User: The target is a helix-turn-helix transcriptional regulator from Chryseobacterium.

Target sequence: KMIQEKLRTLRKQKKMSQETMAKILSTDTSSYSRKENGKSKIHDDEWEKLAKALEVSVDDIKESEFSGNCSQ

Starting nanobody, numbered sequentially: QVQLQESGGGLVQPGGSLRLSCSASGSIASIFVMGWYRQALGKQRELVANIYTGGITDYIDSVKGRFTISRDNAKNMVYLQMNSLKPEDTAVYFCNALPPAKRITEPVPDYWGQGTQVTVSS

These binding labels rest on predicted structures, so outcomes and structures alike are computed, not measured.

The first trial changes the binder's Phe32Pro in CDR1 and Asn96Phe in CDR3. What happens?

Advisor: Predicted affinity falls, so the starting nanobody remains the template, the best design so far. Neither version is placed reliably on the target, leaving no contacts to explain the drop.

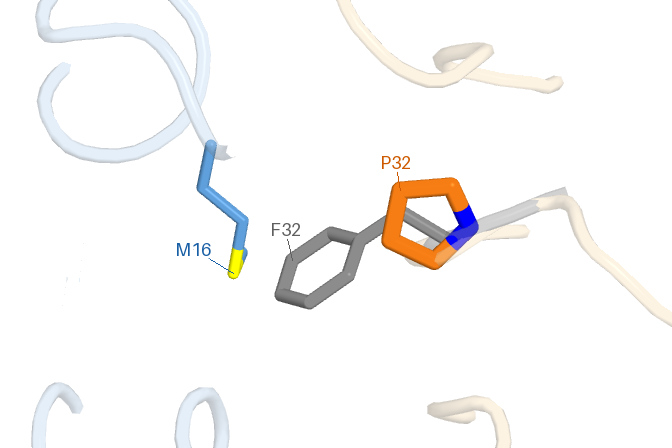
Phe32Pro near target Met16, with the old binder laid onto the new pose; close-ups show old side chains gray, new ones orange and target residues blue. These views use one predicted model apiece and draw its polar contacts as dashes; the text counts only contacts that most of the models share.

User: What about Ile56Asn in CDR2 with Ile104Val in CDR3?

Advisor: The pair is expected to reduce affinity and is set aside. Both changes remove hydrophobic surface, but with the docking still uncertain, that is only a possible cause.

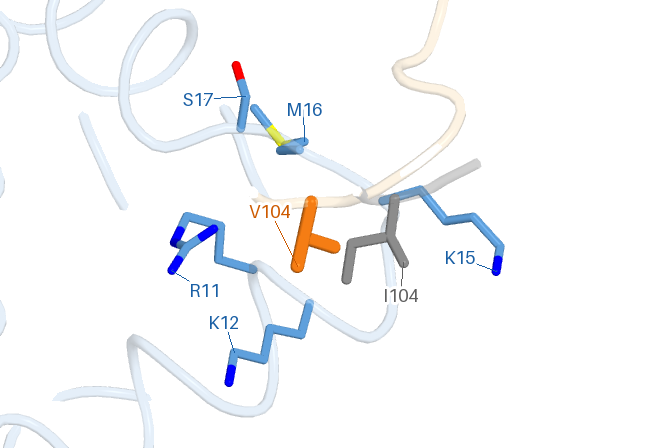
Ile104Val near target Arg11, Lys12 and Lys15, with the old binder superimposed on the new pose.

User: And Phe32Met with Asp58Tyr in CDR2?

Advisor: This variant is predicted to bind worse, and the template stays. A flexible chain replaces one ring and another ring replaces an acid, without producing a credible complex.

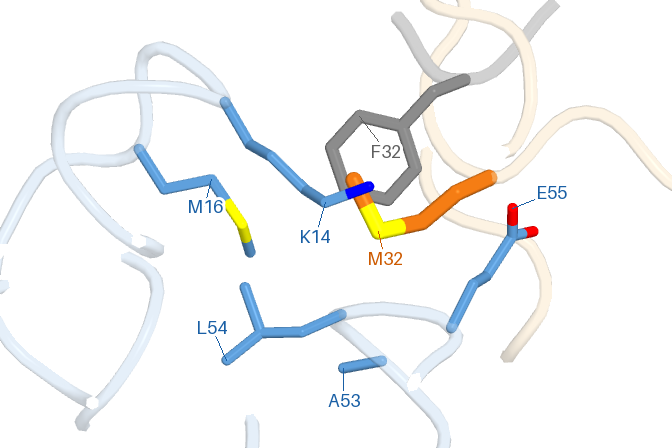
Phe32Met with target Lys14, Met16 and Leu54.

User: How does Thr53Ile in CDR2 fare with Ile104Val?

Advisor: Predicted affinity is essentially unchanged, so neither is adopted. Ile104Val also appeared in the second trial, which hints that its partner matters, though no dependable contacts show how.

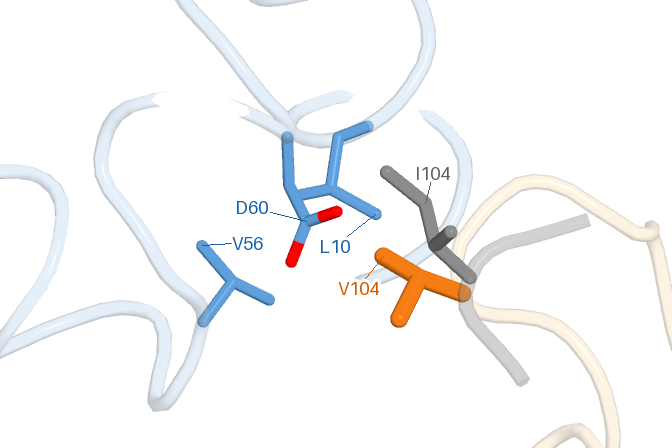
Ile104Val with target Leu10, Val56 and Asp60.

User: Next is Phe32Ser with Leu98Met in CDR3.

Advisor: Predicted affinity falls and the template stands. Serine gives up a large nonpolar ring, but the binding mode remains unresolved, so its effect cannot be traced.

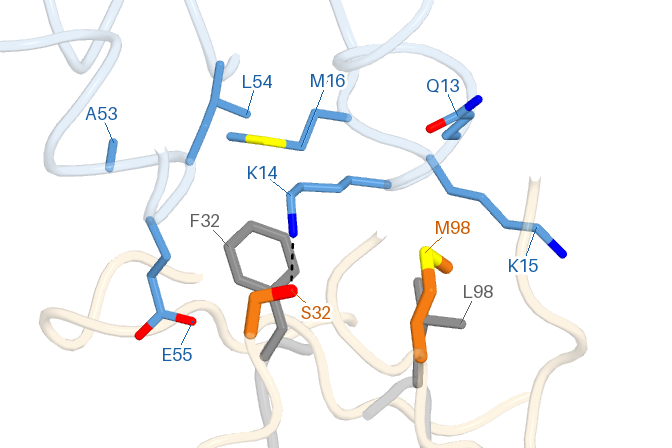
Phe32Ser and Leu98Met with target Lys14, Lys15 and Met16.

User: What do Phe32Leu and, in CDR2, Tyr52Phe do?

Advisor: They are expected to reduce affinity and are dropped, again with no trustworthy placement. Every replacement of Phe32 so far accompanies a decline, suggesting its ring is useful, although each came with a second change.

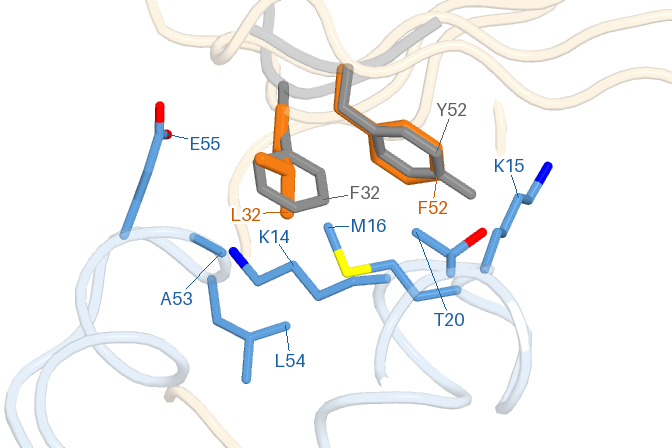
Phe32Leu and Tyr52Phe with target Lys15, Met16 and Leu54.

User: Suppose Tyr52Gly is paired with Asp110Lys in CDR3?

Advisor: The result is predicted to bind worse than the template and is discarded. It deletes a ring and reverses a charge, but the model is too uncertain to say which matters.

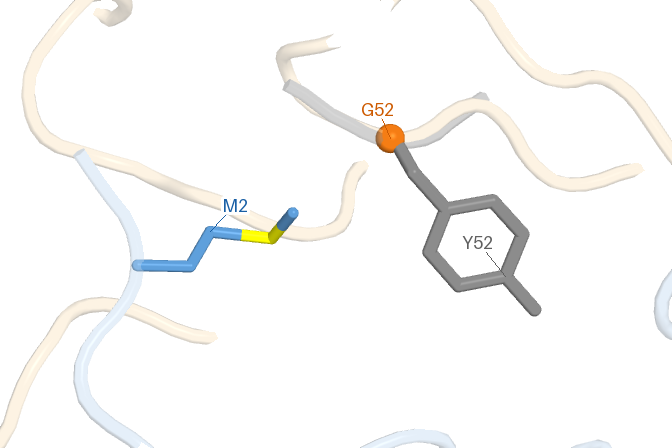
Tyr52Gly near target Met2, with the old binder laid onto the new pose.

User: What about Asp58Leu and Asp110Ser?

Advisor: Predicted affinity falls, so both aspartates stay. Losing two acids might be unfavorable against this lysine-rich target, though no reliable structure supports that inference.

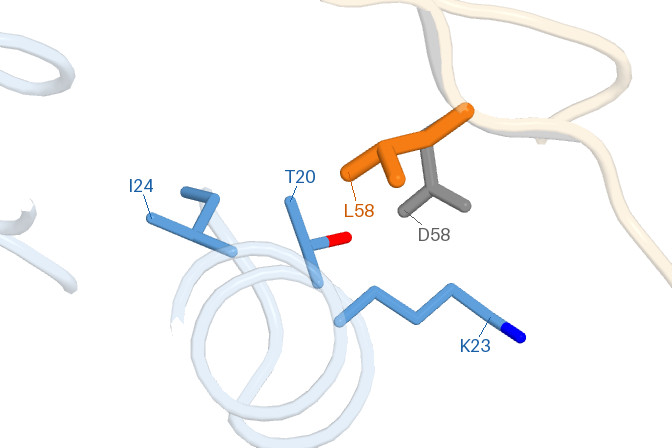
Asp58Leu near target Thr20, Lys23 and Ile24, with the old binder superimposed on the new pose.

User: And Leu98Val with Ile104Leu?

Advisor: These are expected to reduce affinity and are not kept. Both preserve hydrophobic character while altering shape, and the unsettled docking offers no explanation.

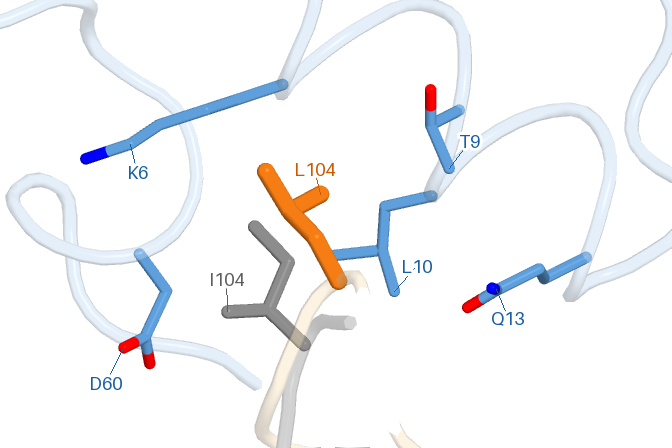
Ile104Leu with target Lys6, Thr9 and Leu10.

User: How do Tyr52Lys and Asp110Tyr compare with the template?

Advisor: The variant is predicted to bind worse, so the template is retained. It adds positive charge against a basic target, a plausible drawback, but still has no well-defined position.

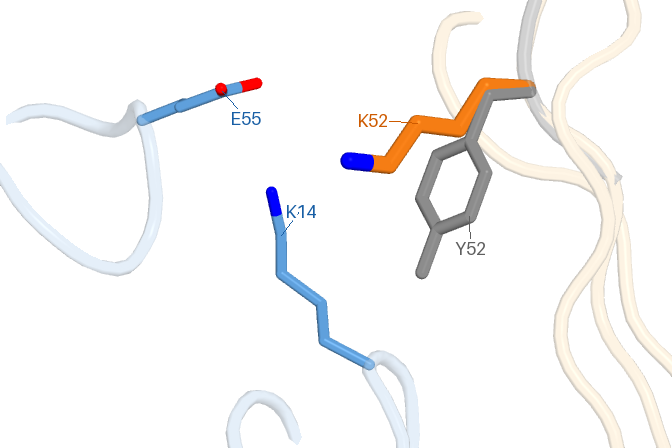
Tyr52Lys near target Lys14 and Glu55, with the old binder laid onto the new pose.

User: What comes of Ile56Trp with Pro100Gly in CDR3?

Advisor: Predicted affinity rises, and this becomes the template. A credible complex now appears, with the binder's Trp56 resting against the target's helical Thr20, Lys23 and Ile24. The broad indole plausibly suits their methyl groups and aliphatic stretches. Gly100 makes no consistent contact, but it may free CDR3 to rearrange, so the credit cannot be divided.

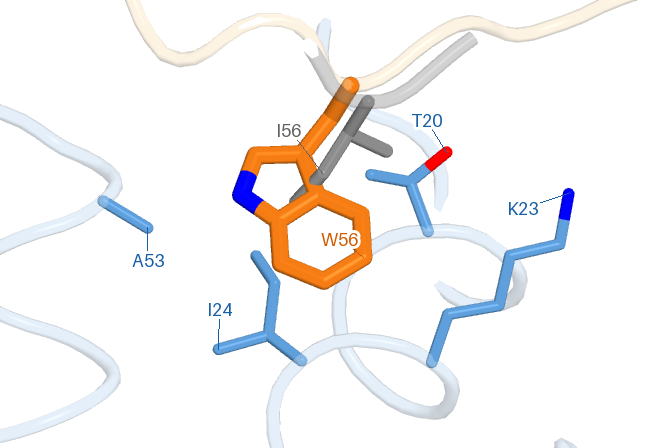
Ile56Trp with target Thr20, Lys23 and Ile24.

User: On that template, what about Tyr52Trp and Gly54Pro in CDR2?

Advisor: Predicted affinity falls sharply, and both are rejected. The binder's Tyr52 lay against target Lys15 and Met16 and hydrogen-bonded to the Lys15 backbone, while Gly54 only grazed target Glu55. The variant loses its defined placement. Tryptophan may be too bulky here, or proline may distort the loop.

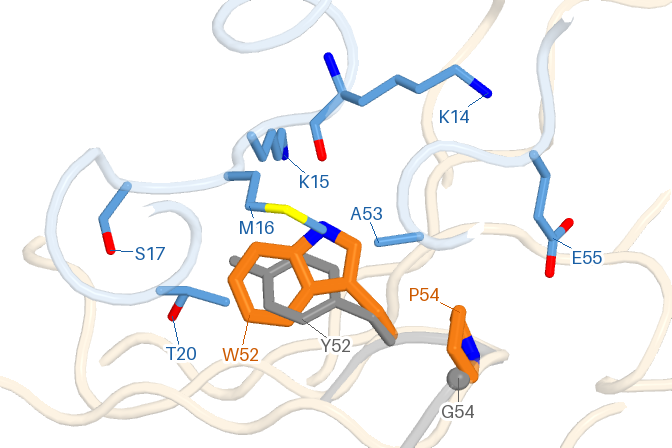
Tyr52Trp and Gly54Pro near target Lys15, Met16 and Glu55, with the variant laid onto the earlier design's pose.

User: And Leu98Ser alone?

Advisor: It is expected to enhance affinity and joins the template. Leucine touched target Lys14 and Lys15; serine keeps the Lys15 contact and adds a hydrogen bond to it, although the binder's Val33 loses touch with that lysine. A small hydroxyl group seems to suit this charged neighbor better than a hydrophobic branch.

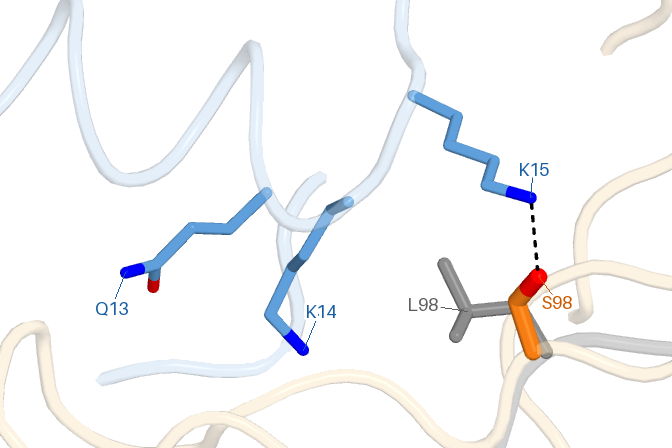
Leu98Ser with target Gln13, Lys14 and Lys15.

User: What happens with Asn50Gly in CDR2 and Asp110Ser?

Advisor: This variant is predicted to bind much worse and is dropped. The binder's Asn50 only brushed target Lys15, but Asp110 formed a salt bridge with it, and the variant no longer docks convincingly. Losing that charge pair is a likely cause, consistent with the earlier Asp110 replacements, although glycine could also unsettle CDR2.

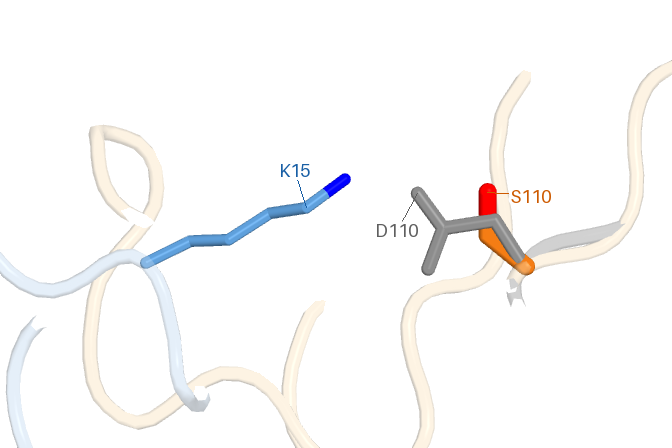
Asp110Ser near target Lys15, with the variant superimposed on the earlier design's pose.

User: Next come Tyr52Phe and, in CDR3, Pro107Ile.

Advisor: Predicted affinity rises, and both are carried forward. Phe52 still lies against target Lys15 and Met16 but gives up the hydrogen bond to the backbone, so the hydroxyl appears dispensable. Position 107 has no lasting contact before or after, and the contacts do not explain the gain. Tyr52Phe accompanied a decline in the sixth trial, with a different partner and template.

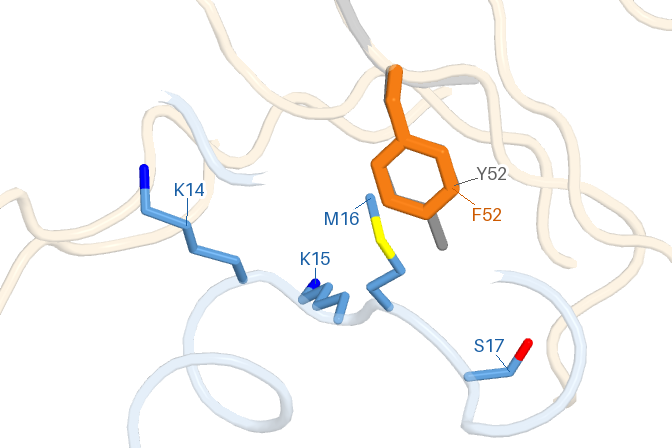
Tyr52Phe with target Lys15 and Met16.

User: What about Asn50Asp with Ile104Val?

Advisor: The pair is expected to reduce affinity greatly, so the template holds. The binder's Ile104 sat against the target's helical Lys6 and Thr9, with a backbone hydrogen bond to Gln13, while Asn50 was at the fringe of target Lys15. The variant has no dependable placement. Valine may fit less snugly, though it appeared in one neutral pair earlier; alternatively, aspartate may be poorly accommodated at 50.

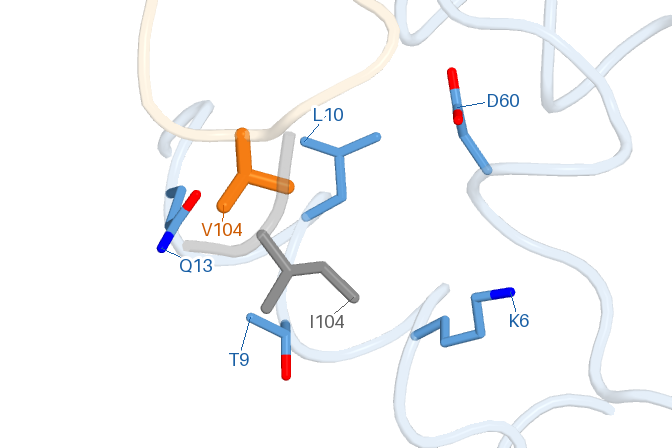
Ile104Val with target Lys6, Thr9 and Gln13.

User: And Thr53Lys with Ser98Asp?

Advisor: Predicted affinity falls steeply, and neither is kept. The binder's Thr53 hydrogen-bonded to target Glu55, and Ser98 to target Lys15. The nanobody now docks differently: Lys53 finds no steady partner, while Asp98 contacts target Thr20 and Lys23 through a hydrogen bond and a salt bridge, respectively. These apparently cannot compensate for the original arrangement.

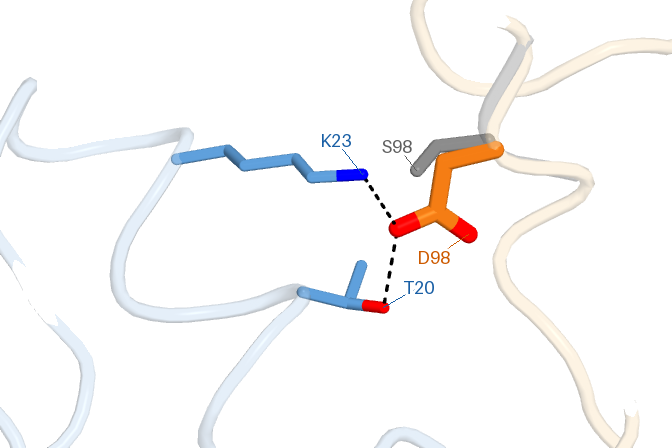
Ser98Asp near target Thr20 and Lys23, with the old binder laid onto the new pose.

User: How does Asp58Glu fare with Ala101Pro in CDR3?

Advisor: The variant is predicted to bind better and becomes the template. Glu58 keeps the hydrogen bonds to target Ser17, including its backbone, and to Thr20, while its longer chain also rests on Ser17. Pro101 preserves the backbone hydrogen bond to target Lys14 and adds contact with Leu10 and Gln13. Either gain in packing could outweigh two losses: the binder's Thr57 backbone bond to target Thr20, and its Lys64 salt bridge to target Glu19.

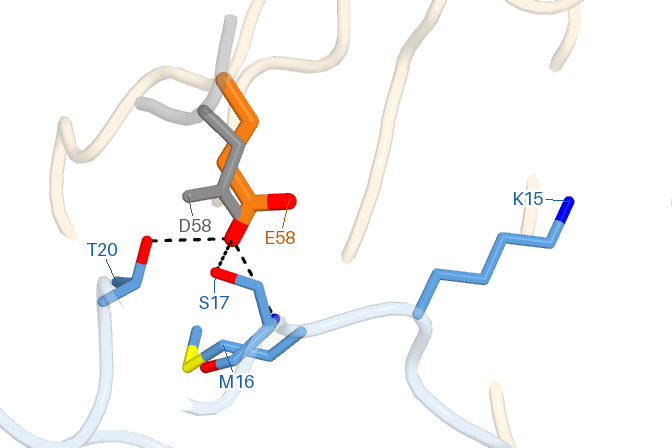
Asp58Glu with target Ser17 and Thr20.

User: Which design is best overall, and what does this target want?

Advisor: That last template is best, and is predicted to bind far better than the start, with a moderately confident interface. It carries Tyr52Phe, Ile56Trp, Asp58Glu, Leu98Ser, Pro100Gly, Ala101Pro and Pro107Ile.

Final sequence: QVQLQESGGGLVQPGGSLRLSCSASGSIASIFVMGWYRQALGKQRELVANIFTGGWTEYIDSVKGRFTISRDNAKNMVYLQMNSLKPEDTAVYFCNASPGPKRITEIVPDYWGQGTQVTVSS

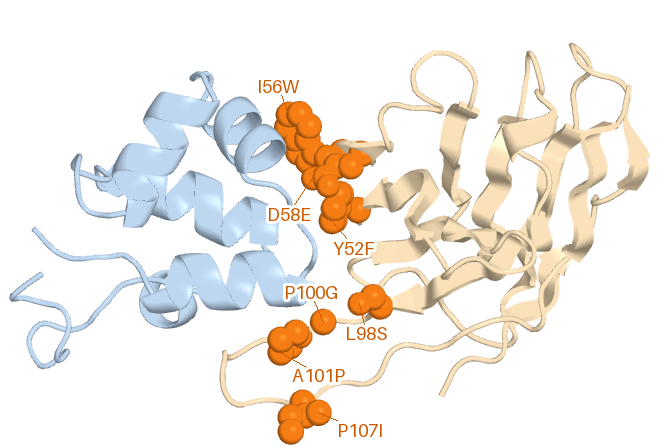
The whole final complex, with the target pale blue, the binder pale orange and side chains that differ from the start as orange spheres.

The predictions favor surrounding the target's loop residue Lys15 with polar partners: the binder's Asp110 for a salt bridge, framework Tyr37 and Asn96 for hydrogen bonds, and a small serine at 98. Only Leu98Ser was tested alone, and its hydrogen bond is absent from the final model, so size may matter more than that bond.

Around this center they favor aromatic rings: Phe32 against target Lys14, Met16, Ala53, Leu54 and Glu55, Phe52 against Lys15 and Met16, and Trp56 against Thr20, Lys23 and Ile24. The binder's nonpolar Pro101 and Ile104 cover the target helix around Leu10 and anchor to it through their backbones. At the edges, the binder's Glu58 hydrogen-bonds to target Ser17 and Thr20, Thr53 to Glu55, and Arg103 pairs with Asp60.

The predictions discourage replacing the binder's Phe32, Asn50 or Asp110, crowding CDR2 with Trp52 and Pro54, and adding charges at 50, 53 or 98 merely because an opposite charge lies nearby. These cautions all come from paired changes, so they are less certain for any single position.